The starting design was an antibody Fv, a heavy and a light variable domain, with no well-defined way of sitting on its target, the HMA domain of mercuric reductase from Pseudomonas fluorescens. Structures and binding effects throughout are computational predictions; nothing was measured experimentally.

Target: MTEITVNGMTCTSCATHVKDALEKIPGVNAAVVSYPESRAQVMADTAVSHNQLLAAIAALGYQGS

Starting design: VH: EVQLVESGGDLVKPGGSLKLSCAASRFTFSKYNISWVRQTPDKRLEWVATILYYENLTYYPDSVKGRFTISRDNAKNTLYLQMSSLRSEDTAMYYCARFQMMMFDYWGQGTSVTVSS VL: DVVMTQTPLSLPVSLGDQASISCRSSQSDLDSDGDTFFHWYLQKPGQSPKVLMYKISNRASGVSDRFSGSGSGTDFTLKISRVEAEDLGVYFCSQIWGIPDTFGAGTKLELK

Residues are numbered sequentially along each chain, and binder residues are identified as heavy or light.

The first round combined heavy F99L in CDR-H3 with light F37H in CDR-L1, neither position having assignable contacts. Predicted binding was weaker than that of the starting design. The variant also lacked a reliable placement, leaving the loss unexplained, and the start remained the working design.

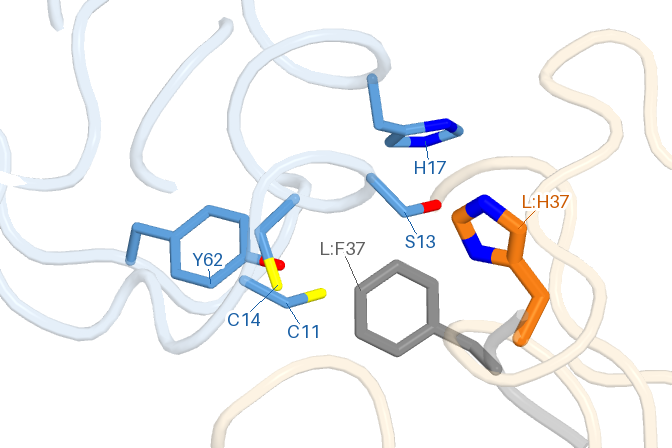
Light F37H near target C14 and H17, with the old side chain gray, the new one orange and target residues blue. Here and below, any dashes link polar atoms that lie close in one sampled model; the text follows the consensus of the predictions, so the two can differ.

Round two introduced heavy Y54V, heavy M101Q and light D35Y, again at positions without known partners. The model showed a gain in affinity, and this became the working design. A defined complex emerged: heavy V54 lay against the target's helical L54, A55 and A58, and light Y35 against H17. Heavy Q101 touched target G8 and formed a backbone-to-backbone hydrogen bond with G61. No mutation could be credited individually.

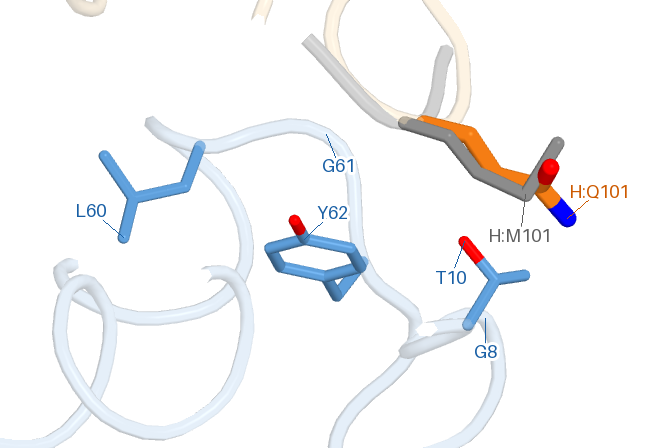
Heavy M101Q with target G8, G61 and Y62.

Round three paired heavy L52M and Q100H. The leucine had rested on target A58 and A59, and the glutamine had hydrogen-bonded to Q63. The variant was predicted to underperform the working design by a wide margin and was discarded. Its placement became uncertain; either the more flexible methionine or the rigid histidine ring may have fitted poorly.

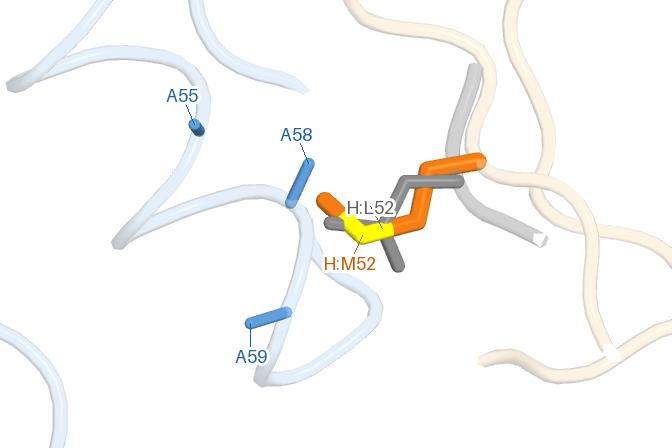
Heavy L52M beside target A55, A58 and A59.

Round four changed CDR-H2 through heavy E55I, L57Y and Y59M. E55 had packed against and hydrogen-bonded to target N51, L57 had grazed A55, and Y59 had no consistent partner. The computed binding comparison favored the working design. No dependable complex formed. Isoleucine cannot supply a side-chain hydrogen bond, a possible cost, though its effect was not isolated.

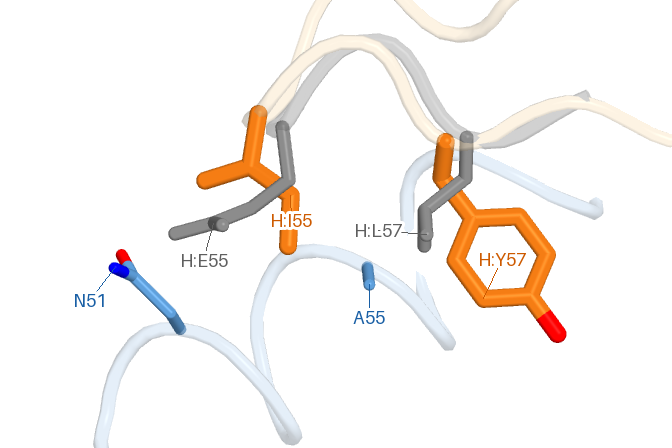
Heavy E55I and L57Y near target N51 and A55.

Round five made only heavy V54A, shortening the side chain that met target L54, A55 and A58. Predicted binding was far weaker than the working design's. The binder lost its defined position, suggesting that a lone methyl group covered too little of this nonpolar helix face.

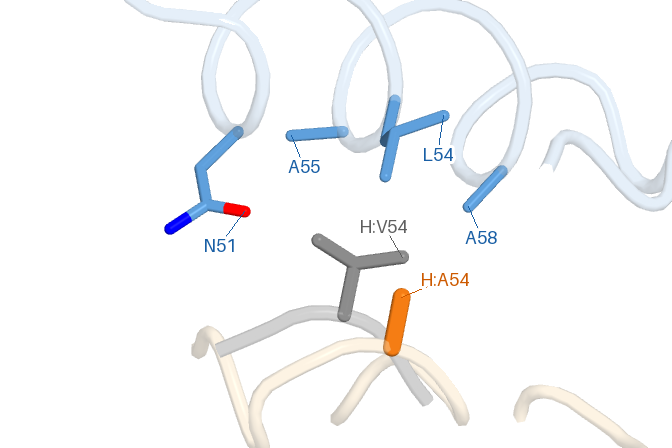
Heavy V54A facing target L54, A55 and A58.

Round six joined heavy L57I, at the slight contact with target A55, to heavy Q100A, at the hydrogen bond with Q63. The model showed a gain in affinity, and both were carried forward. Heavy I57 still only brushed A55, while heavy A100 skimmed G61. The hydrogen bond was evidently dispensable, but these contacts did not explain the gain.

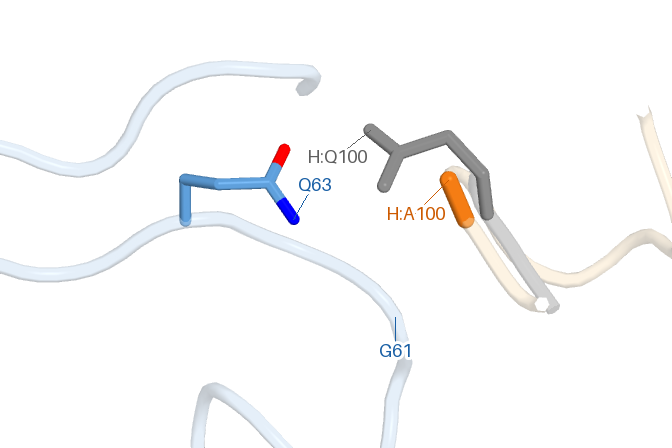
Heavy Q100A near target G61 and Q63.

Round seven combined heavy F99D with light S32N and Y35E. Heavy F99 had lain against target G61, and light S32 had grazed K24. Light Y35 had covered T16, H17 and D20, hydrogen-bonding to the last. The variant was predicted to fall far short of the working design and had no settled orientation. Replacing aromatic rings with carboxylates may have sacrificed packing and added a desolvation cost.

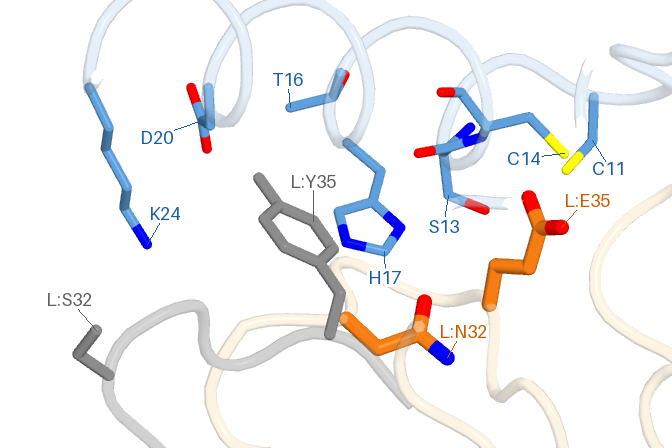
Light Y35E and S32N, overlaid on the earlier design's pose, near target T16, H17, D20 and K24.

Round eight tried heavy I57F, heavy F99S and light D33G. Heavy I57 had brushed target A55, heavy F99 had met G61, and light D33 had lightly touched H17 and K24. In computed binding, the working design held a large advantage. The variant could not be placed reliably. Loss of the ring at heavy 99 was again a suspect, as was the flexibility of glycine.

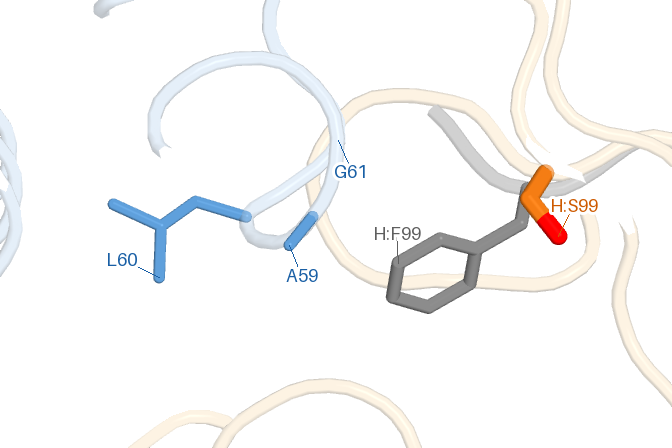
Heavy F99S beside target A59, L60 and G61.

Round nine combined heavy I57F, at the edge of target A55, with heavy Q101V and light F37M. Heavy Q101 had contacted G8 and the G61 backbone, and light F37 had touched C14. Predicted binding was weaker than the working design's, with no clear arrangement. Valine keeps the backbone bonding groups, but its branching might have disturbed the loop; the cause remained unresolved.

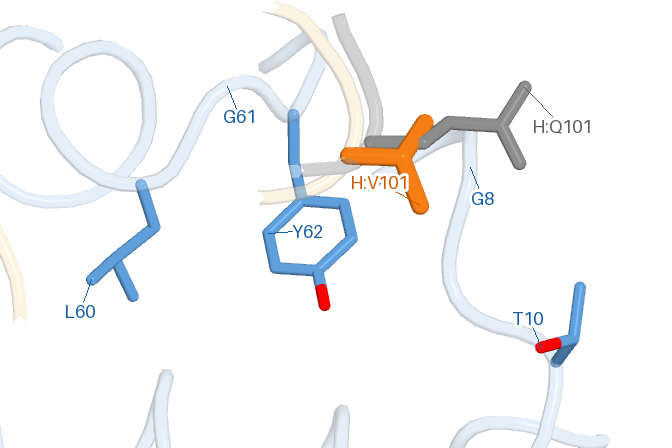
Heavy Q101V near target G8, G61 and Y62.

Round ten made heavy Y32T, heavy Y59R and light F37M, replacing residues that respectively lay against target Q63, grazed A59 and touched C14. The model showed a loss in affinity, so the working design stood. Neither heavy T32 nor R59 found a lasting partner, whereas light M37 reached both C14 and H17. Heavy F99 gained L60, heavy Q101 gained Y62, and light Y35 traded T16 for S13. However, heavy L52 left A58, and heavy Y53 lost its hydrogen bond to the Y62 backbone. These heavy-chain losses probably outweighed the gains.

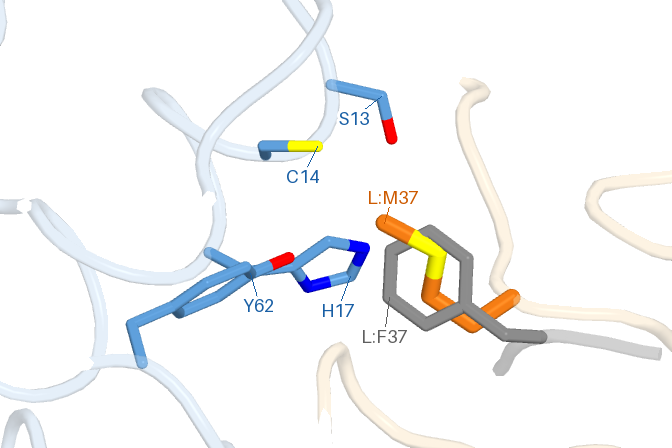
Light F37M with target S13, C14, H17 and Y62.

Round eleven tested heavy V54L alone, enlarging the residue on target L54, A55 and A58. It was predicted to underperform the working design. The leucine kept L54 and A55 but missed A58, and neighboring heavy E55 stopped packing against N51. Since alanine had also fared worse, the site appeared to select for valine's compact, branched shape.

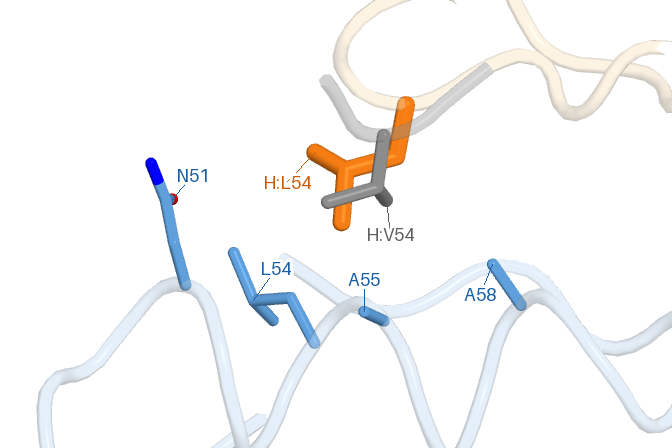
Heavy V54L with target N51, L54, A55 and A58.

Round twelve isolated heavy F99L, at the contact with target G61. The computed binding comparison strongly favored the working design, and the variant had no defined placement. Glycine leaves its backbone exposed, and a flat ring probably covers that surface better than leucine can. This agreed with the earlier losses involving leucine, aspartate and serine here.

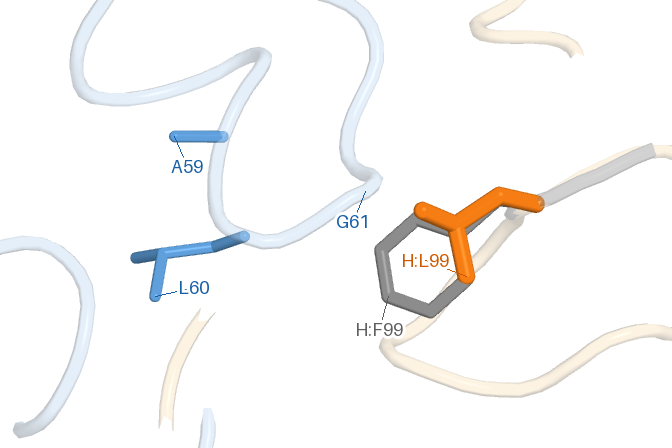
Heavy F99L beside target A59, L60 and G61.

Round thirteen paired heavy N33S with light F37M. The asparagine had hydrogen-bonded to the backbone of target A58, and the phenylalanine had touched C14. Predicted binding was far stronger, and this became the working design. Heavy S33 preserved the hydrogen bond, while light M37 spread across S13, C14 and H17. Heavy L52 gained A55, heavy F99 gained L60 and heavy Q101 gained Y62, although light Y35 left T16 and H17. A shorter donor and a pliable methionine may have allowed closer seating. Light F37M had also appeared in losing combinations, so it could not take sole credit.

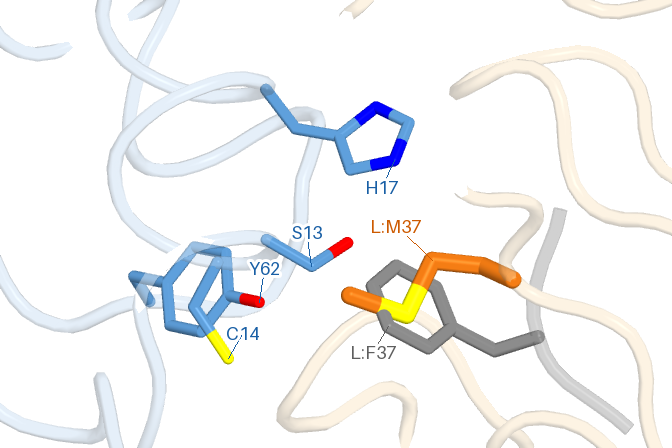
Light F37M among target S13, C14, H17 and Y62.

Round fourteen made heavy S33E, replacing the hydrogen-bond partner of the target A58 backbone. The model showed a large loss in affinity relative to the working design, and no stable orientation. Unlike serine or asparagine, charged glutamate cannot donate a side-chain hydrogen bond to a carbonyl, and its length probably added crowding.

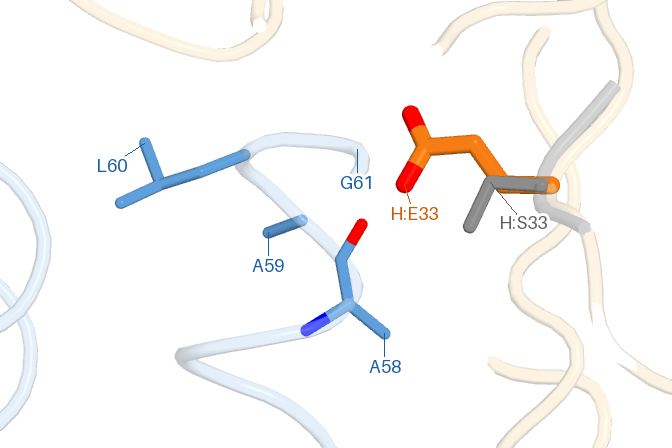
Heavy S33E near target A58, A59, L60 and G61.

Round fifteen made light Y35D, restoring the original residue where tyrosine now contacted only target S13. The variant was predicted to outbind the working design and was kept. Light D35 retained S13, and light D31 gained packing against T16 and H17. Removing the ring may have let CDR-L1 settle against the helix. Aspartate's value here seemed to depend on the surrounding mutations.

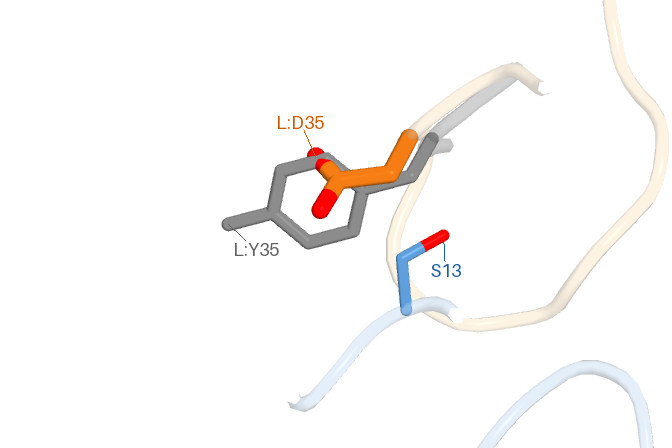
Light Y35D beside target S13.

This design was the best overall, with a well-defined interface and far stronger predicted binding than the start. It carried heavy N33S, Y54V, L57I, Q100A and M101Q, together with light F37M.

Final design: VH: EVQLVESGGDLVKPGGSLKLSCAASRFTFSKYSISWVRQTPDKRLEWVATILYVENITYYPDSVKGRFTISRDNAKNTLYLQMSSLRSEDTAMYYCARFAQMMFDYWGQGTSVTVSS VL: DVVMTQTPLSLPVSLGDQASISCRSSQSDLDSDGDTMFHWYLQKPGQSPKVLMYKISNRASGVSDRFSGSGSGTDFTLKISRVEAEDLGVYFCSQIWGIPDTFGAGTKLELK

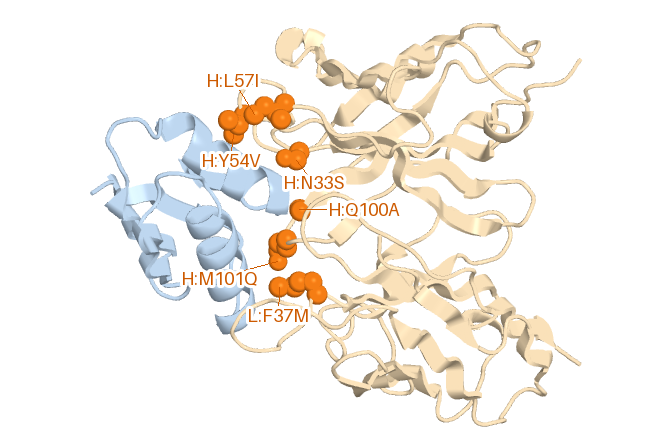
The whole final complex, with the target pale blue, the binder pale orange and side chains differing from the start as orange spheres.

For this target, the predictions favor compact nonpolar packing on the L54–A59 helix face, supplied by heavy V54 and L52, with heavy E55 bonding to N51 at the edge. They favor a small donor at heavy 33 for the A58 backbone and an aromatic ring at heavy 99 over L60 and G61. Backbone recognition continues through heavy Q101 to G61, heavy M102 to L60, and heavy Y53 to Y62 and G64, while heavy Y32 rests on Q63.

On the target's S13–H17 helix, the favored combination is flexible light M37 with short polar residues: light D31 bonding to H17, light D33 to T16, and light D35 touching S13. The clearest changes to avoid are shrinking or lengthening heavy V54, removing the ring of heavy F99, and placing a long acidic side chain at heavy 33.